# Fitting a minibinder to a Rab GTPase

A protein surface that mixes hydrophobic side chains with hydroxyls, positive charges and exposed backbone poses a chemical problem. A binder gains by covering the greasy parts, but it pays for any polar group that it takes out of water and leaves without a partner. Here the surface belongs to a Rab GTPase from Dictyosteliales, and the binder is a helical minibinder of 68 residues.

Target sequence: MATSISSCDITLKILIVGDPSIGKSSLIWRMSENIFPTLEQANINMANSVKSKAIQFGRKQILLKFLDTAGQERFRTISRSFYSTTDIIILSYDQSNQSSFDHLTQWYTEVQRYAKKDCYIALASTKKESTQQVVNPSTAQNFANEKGISFIETSAASGEGVDELVQLVVKGAGEKLYSEENWTKLRVKANENPNSKGTRGGTQSEPRKTGFCQIL

Starting binder sequence: SEEVFLFLLEFFHWHSDDFNQQEFEAWYKQQEEEGASDLEIYERFYEKFGHKLSDDSLKEFVEIVRAQ

In silico complex, binder last:
């Protein structure tokens, strides 16, 4: 009796990057749960900091993990750990907040410094539904073109652009990280592995090689 | 503390495909009931759940704890 997570072919880790209070948490809620969160849900990071969703993409089952760390840097060193393991960066700004757009260069520089070489990067605006639009979409498209990345406008409130963003980044990361040959190897392993009991049967964990106290 | 709980929850969920939130939360509550210090909680986490993390993730964990 397999769990849903153990049945996924691959995992893609998605980090949403950008200024605090631009709606990253709400976007994660929409992408993962297909709802617009209450203010309480959007403001509480304790239960919602990492969200997971299994999706079907072609013949593949993909586990998506979502995290927003930019506005919630409780420990500065944590962000390095998340960047180095991230498959997809969604660089984000608020269409109603010019400062959040102006800071994108700084966020992009941080991403380039810490993210994996093969990380897929896309640009997304938030709050497309706002009547207080101050950032021209053509300006954002120019930024994206200069960096060689895609740009999509989104609204977590209405859901506009959100499914398109997910499809775009999953496809882009898949093509970048998981070539047809690598994908084929994963599928063949699952189909031909009569001796998968090492994975299924559960192996007792090995003792730690180095004691935690010695490392500290 | 609440800060240690949130860090471990995020770290474990992000870095492990074998993460079970209910199991972790129950375990964490037990550490609080035993009066464990933040450092003791880090040590016990490493011992109990470290096998569910890659070597690279464990290295990052140690670096983060040392920076505390």
């Amino acid at each position: 009796m397999a769990t849903s997570i153990s049945s996924c072919d691959i995992t893609l880790k998605i980090l949403i990057v950008g200024d605090p209070s631009i709606g990253k948490s709400s976007l994660i809620w929409r992408m993962s749960e297909n709802i617009f969160p209450t203010l309480e849900q959007a403001n509480i990071n304790m239960a919602n900091s990492v969200k997971s969703k299994a999706i079907q993409f072609g013949r593949k089952q993909i586990l998506l993990k979502f995290l927003d760390t930019a506005g919630q840097e409780r420990f500065r060193t944590i962000s390095r750990s998340f960047y180095s393991t991230t498959d997809i960066i969604i660089l984000s700004y608020d269409q109603s907040n010019q400062s959040s757009f102006d800071h994108l260069t700084q966020w992009y520089t941080e991403v380039q410094r810490y993210a994996k070489k093969d990380c897929y990067i896309a640009l997304a605006s938030t709050k497309k539904e706002s009547t207080q639009q101050v950032v021209n979409p053509s300006t954002a498209q120019n930024f994206a073109n200069e960096k060689g990345i895609s740009f999509i406008e989104t609204s977590a409130a209405s859901g506009e652009g959100v499914d398109e963003l997910v499809q775009l980044v999953v496809k882009g990361a898949g093509e970048k990280l998981y070539s047809e040959e690598n994908w084929t190897k994963l599928r063949v392993k699952a189909n031909e592995n009569p001796n998968s009991k090492g994975t299924r049967g559960g192996t007792q964990s090995e003792p730690r090689k180095t004691g935690f106290c010695q490392i500290l | 503390s609440e800060e240690v709980f949130l860090f471990l929850l995020e770290f474990f969920h992000w870095h492990s495909d074998d993460f079970n939130q209910q199991e972790f939360e129950a375990w964490y509550k037990q550490q609080e009931e035993e009066g464990a210090s933040d450092l003791e909680i880090y040590e016990r986490f490493y011992e109990k759940f470290g096998h569910k993390l890659s070597d690279d993730s464990l290295k990052e964990f140690v670096e983060i704890v040392r920076a505390q």

All structures and outcomes here are computed predictions, and none has been tested by experiment. Each candidate carries one substitution in the binder and is compared with the parent sequence, meaning the best design up to that point.

## Helix 1 and the target's helices

The first candidate carries His15→Lys in helix 1. Versus the parent sequence, it is predicted to be the stronger binder. Histidine hydrogen-bonds to target Ser81 and rests against Ser81 and Thr85. Lysine bonds to the target's Ser81 backbone and to Ser84 and Thr85. A flexible chain ending in an ammonium group plausibly suits this oxygen-rich patch, although the binder also shifts and other contacts change. Lys15 is carried forward.

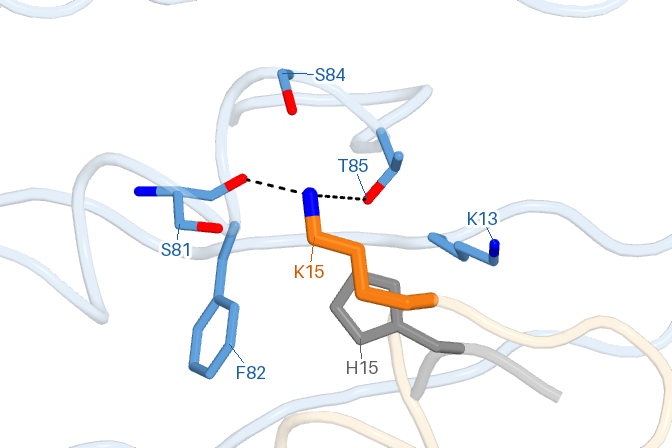
His15→Lys beside target Ser81, Ser84 and Thr85, with the old side chain gray, the new one orange and target residues blue. Dashes in these pictures mark polar contacts in a single prediction; only those that persist from model to model count as bonds in the text.

Next comes Leu9→Phe in the same helix, and the computed effect on binding is negative. Leucine sits against target Val50, whereas phenylalanine only grazes target Met46, Ala47, Ser49 and Val50. The rigid ring may be unable to settle where the branched chain fits, so its extra hydrophobic surface goes unused. Leu9 stays.

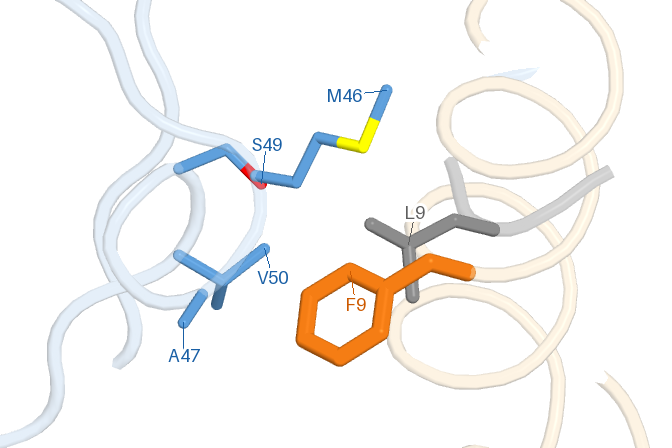
Leu9→Phe with target Met46, Ala47, Ser49 and Val50.

## The target's C-terminal stretch

Leu58→Met, in binder helix 4, produces looser predicted binding than the parent sequence. Leucine lies against target Arg208, whose side chain offers a hydrocarbon stem as well as a charge. Methionine finds no consistent partner on the target, and the binder shifts. Its greater flexibility may make it a poorer support here, and Leu58 is kept.

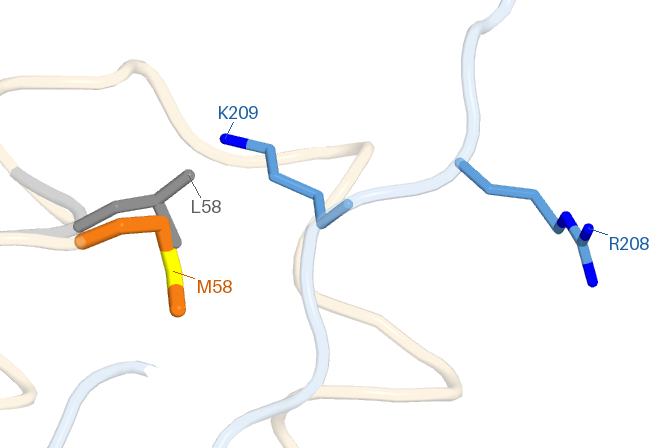
Leu58→Met near target Arg208 and Lys209.

With Tyr46→Phe in helix 3, the modelled complex is about as tight as that of the parent sequence. Tyrosine touches target Arg208, Phe212 and Ile215, while the ring without its hydroxyl holds no lasting contact. Elsewhere, binder Glu3 loses its salt bridge to target Arg74, and binder Trp14 gains contact with target Thr86. The contacts do not readily explain why the losses cost so little. Tyr46 remains.

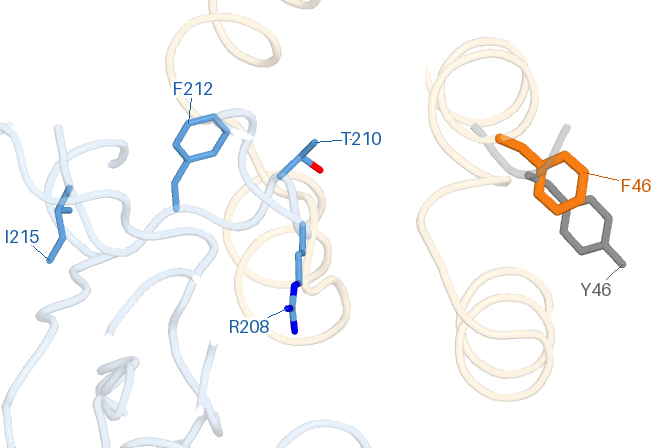
Tyr46→Phe with target Arg208, Phe212 and Ile215.

Glu43→Ser, also in helix 3, is predicted to be an affinity-neutral change. Glutamate lies against target Phe212 and Cys213, and the shorter serine keeps only Phe212. Binder Leu39 and Arg66 pick up contacts with target Leu216 and Ile215, respectively. The glutamate has no salt bridge with the target to lose, which may be why it is dispensable. The parent sequence is unchanged.

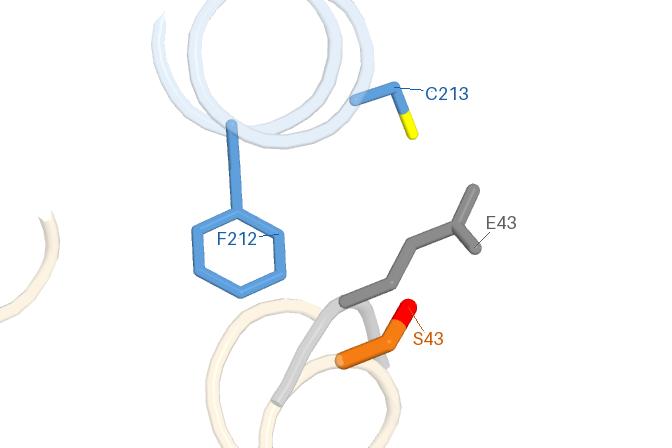
Glu43→Ser beside target Phe212 and Cys213.

## Charged side chains on helices 1 and 3

The Glu3→Lys candidate, altered near the start of helix 1, is expected to bind about as well as the parent sequence. Glutamate forms a salt bridge with target Arg74. Lysine puts a like charge near that arginine, but also lies along it and target Phe75. Water may screen the charges, or the nonpolar contact may offset the repulsion. Glu3 is retained.

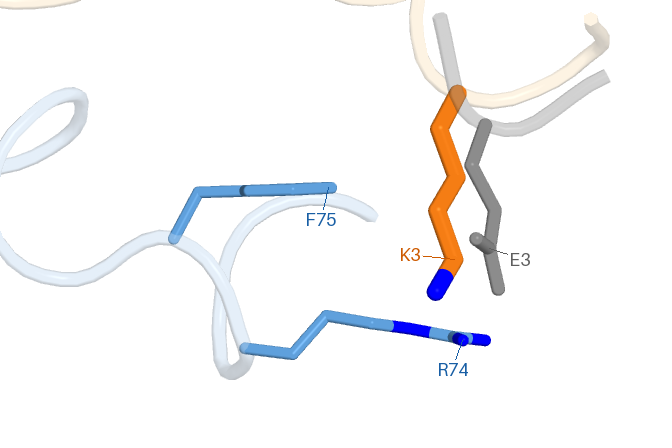
Glu3→Lys beside target Arg74 and Phe75.

For Glu43→Gln in helix 3, the computed outcome for binding is flat. Glutamine preserves glutamate's length without its charge, yet like serine it keeps target Phe212 and lets go of Cys213. Together, these candidates suggest that neither length nor negative charge matters much here. Glu43 stays.

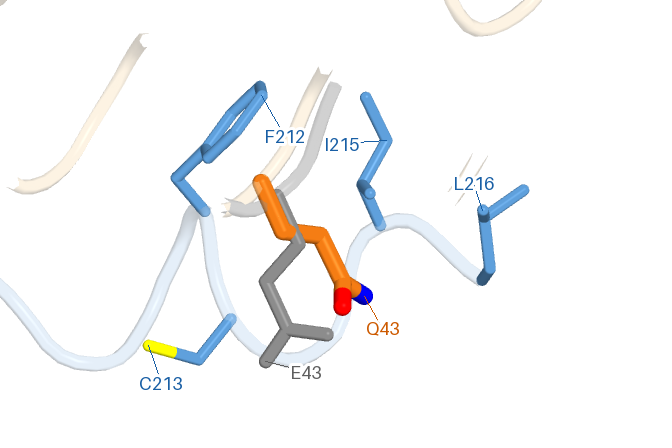
Glu43→Gln with target Phe212, Cys213, Ile215 and Leu216.

## The loop before helix 4

Leu53→Phe, in a binder loop, produces tighter predicted binding than the parent sequence. Leucine makes a backbone hydrogen bond to target Arg208, while phenylalanine has no persistent target contact, so the local contacts do not explain the result. Farther away, binder His13 and Gln21 gain hydrogen bonds to the backbone of target Phe66 and Ala47, respectively, and binder Trp14 meets target Thr86. The ring may act indirectly by adjusting the binder's own packing. Phe53 joins Lys15 in the parent sequence.

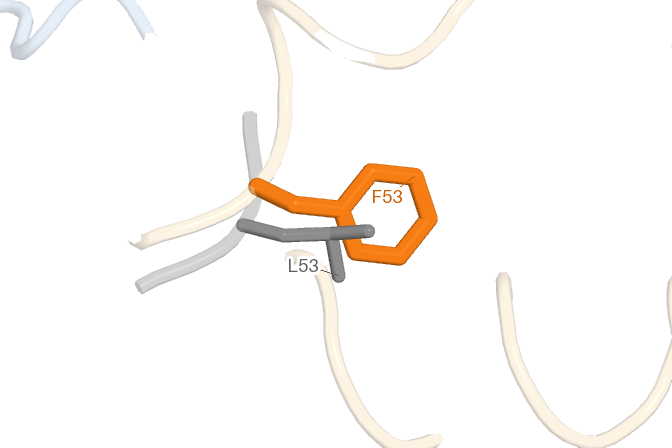
Leu53→Phe, with no target residue near enough to be drawn.

## The middle of helix 1 and the target's strands

With His13→Phe in helix 1, the complex is predicted to be tighter than with the parent sequence. Both rings lie against target Val50 and Lys65, and both residues make a backbone hydrogen bond to that lysine. Phenylalanine gives up histidine's bonds to the backbone of target Lys51 and Phe66.

Interface hydrogen bonds replace bonds to water, so their net value can be small. A nonpolar ring against the valine and the lysine's stem is plausibly worth more. Phe13 is carried forward.

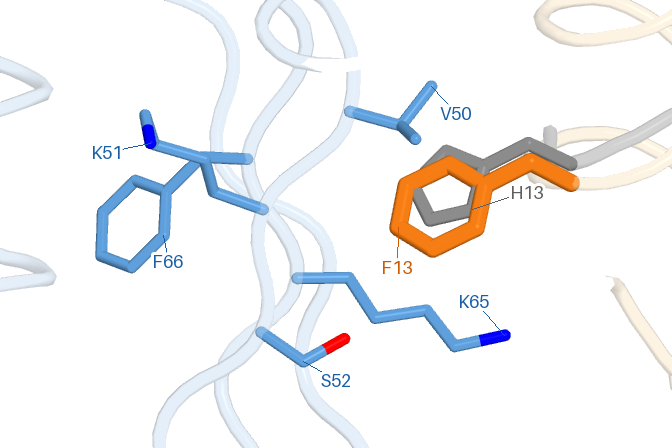
His13→Phe with target Val50, Lys51, Lys65 and Phe66.

Glu10→Ile, a helical turn away, is modelled as an affinity-reducing change. Glutamate hydrogen-bonds to target Ser49 while touching Ser49, Leu67 and Phe82. Isoleucine keeps those neighbors and adds target Phe75, but its side chain cannot make the bond. Binder Phe11 also loses contact with target Phe82. Here the polar interaction seems to be worth more than added hydrophobic surface, and Glu10 is kept.

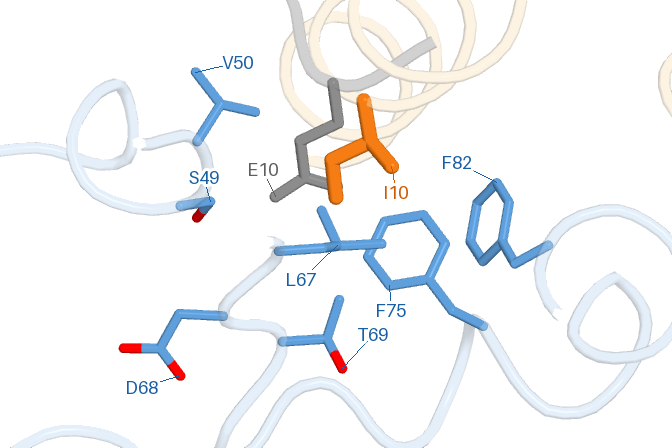
Glu10→Ile among target Ser49, Leu67, Phe75 and Phe82.

Versus the parent sequence, the Phe13→Leu candidate is predicted to be a far weaker binder. Leucine still touches target Val50 and Lys65, but the backbone hydrogen bond to Lys65 disappears. Next door, binder Trp14 loses its bond to the target's Phe82 backbone and its packing against Thr86. Hydrophobicity alone therefore seems insufficient at position 13. A flat ring, which histidine and phenylalanine share, may help hold this part of the helix in place. Phe13 stays.

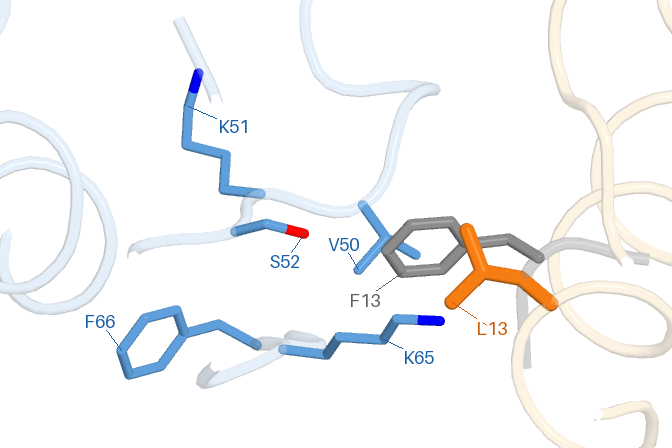
Phe13→Leu with target Val50, Lys65 and their strand neighbors.

## Around the end of the target chain

The computed effect of Glu43→Arg, in helix 3, is neutral for binding. Arginine keeps the contact with target Phe212 and trades Cys213 for Leu216, while binder Arg66 loses contact with that leucine and its bond to target Ile215. Negative, neutral and positive side chains all fare alike at position 43, suggesting little charge preference. The substitution is not adopted.

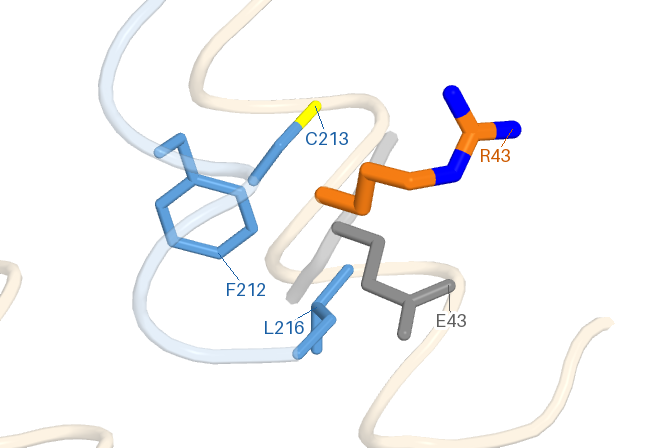
Glu43→Arg beside target Phe212, Cys213 and Leu216.

Arg66→Glu, in helix 4, gives predicted binding equivalent to that of the parent sequence. Arginine bonds to the backbone of target Ile215 and rests against Ile215 and Leu216, whereas glutamate merely brushes Ile215. Binder Asp55 also loses its salt bridge to target Arg208, while binder Lys15 gains a bond to target Ser81. Contacts with the chain's end may be worth little if that segment is mobile. Arg66 remains.

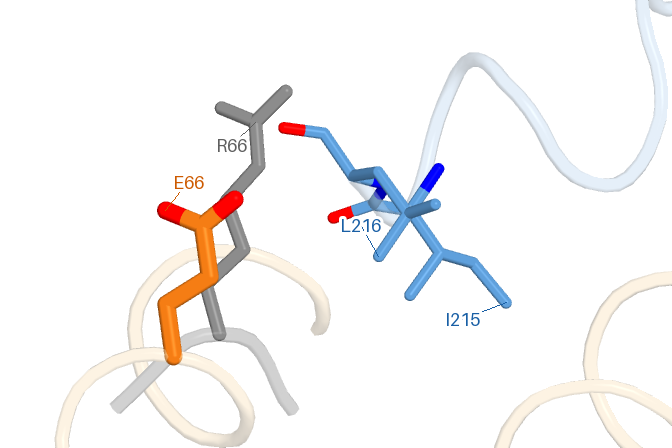
Arg66→Glu near target Ile215 and Leu216.

## Where the target's strands meet a helix

With Trp14→Ile in helix 1, the modelled complex is far looser than with the parent sequence. Tryptophan nestles among target Lys13, Ile14, Lys65, Phe66, Leu67, Phe82 and Thr86, and hydrogen-bonds to Thr86 and the Phe82 backbone. Isoleucine preserves a backbone bond to target Lys13 but touches only Lys13, Leu67 and Thr85. The likely reason for the loss is that a small aliphatic group replaces neither the indole's broad face nor its NH donor. Trp14 is kept.

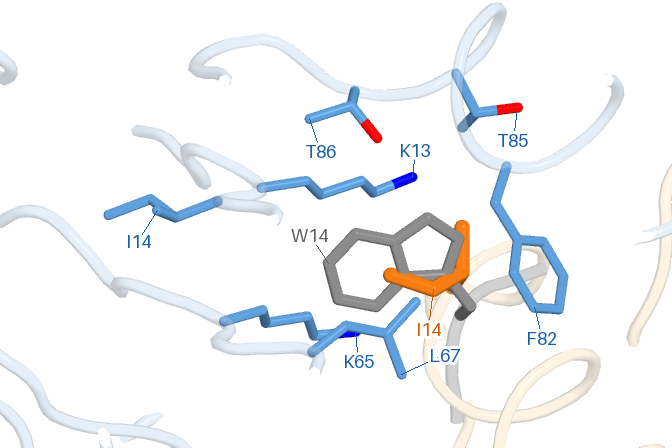
Trp14→Ile among target Lys13, Leu67, Phe82, Thr85 and Thr86.

## Helix-to-helix contacts

Glu60→Pro, in binder helix 4, is predicted to reduce affinity. Glutamate touches target Ser81 and hydrogen-bonds to it, while proline keeps the contact without the bond. Proline also lacks the backbone NH that a helix uses for its own bonding, so the cost could come from the lost interaction, helix strain or both. Glu60 stays.

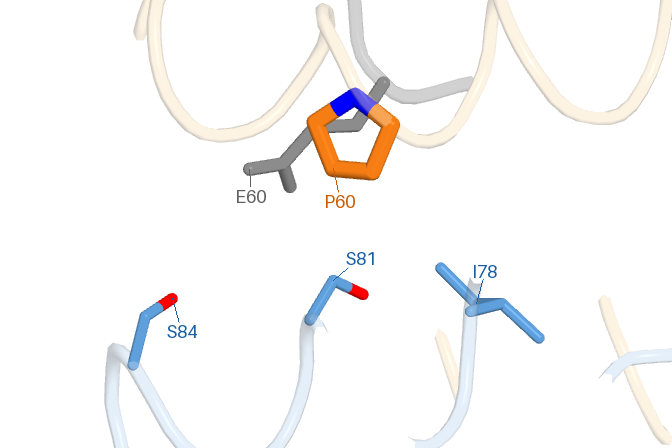
Glu60→Pro with target Ile78, Ser81 and Ser84.

The Glu2→Val candidate, altered at the start of helix 1, is expected to bind more weakly than the parent sequence. Either residue touches target Met46, so that contact offers no explanation. Elsewhere, binder Glu10 and Glu60 lose their packing against target Ser49 and Ser81, respectively. Glutamate generally suits a helix's first turn better than valine does, making an indirect effect plausible. Glu2 is retained.

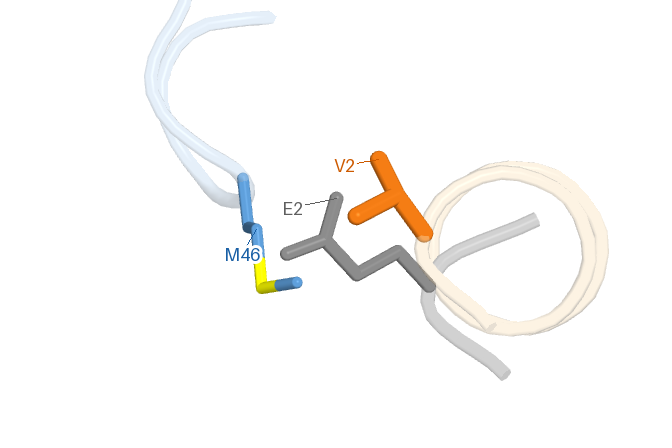
Glu2→Val beside target Met46.

## The whole interface

The best design overall carries His15→Lys, Leu53→Phe and His13→Phe. It is predicted to bind far better than the starting design, and its interface is modelled with confidence.

Final binder sequence: SEEVFLFLLEFFFWKSDDFNQQEFEAWYKQQEEEGASDLEIYERFYEKFGHKFSDDSLKEFVEIVRAQ

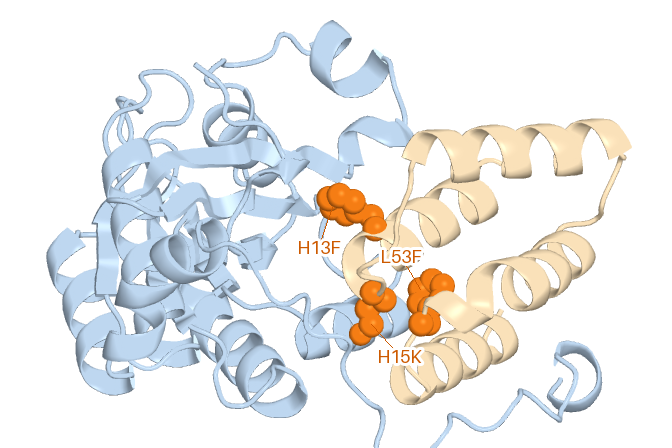
The final complex, with the target pale blue, the binder pale orange and the side chains that differ from the start as orange spheres.

The predictions favor an interface built around binder helix 1. Position 14 wants tryptophan, spanning the target's strands and its Phe82. Position 13 does best with a nonpolar aromatic ring against target Val50 and Lys65. Beside these rings, polar groups suit the target's serines: binder Lys15 at target Ser81 and Ser84, and binder Glu10 at target Ser49.

In supporting roles, the predictions favor leucine at binder positions 9 and 58, glutamate at 2 and 60, and phenylalanine at 53, whose benefit appears indirect. Binder positions 3, 43, 46 and 66 tolerate the substitutions tried, including charge reversals at 3, 43 and 66.

Above all, the predictions argue against replacing the rings at binder positions 13 and 14 with smaller aliphatic side chains. They also disfavor a bulky ring at 9, methionine at 58, valine at 2, proline at 60, and trading the hydrogen bond at 10 for more hydrophobic contact.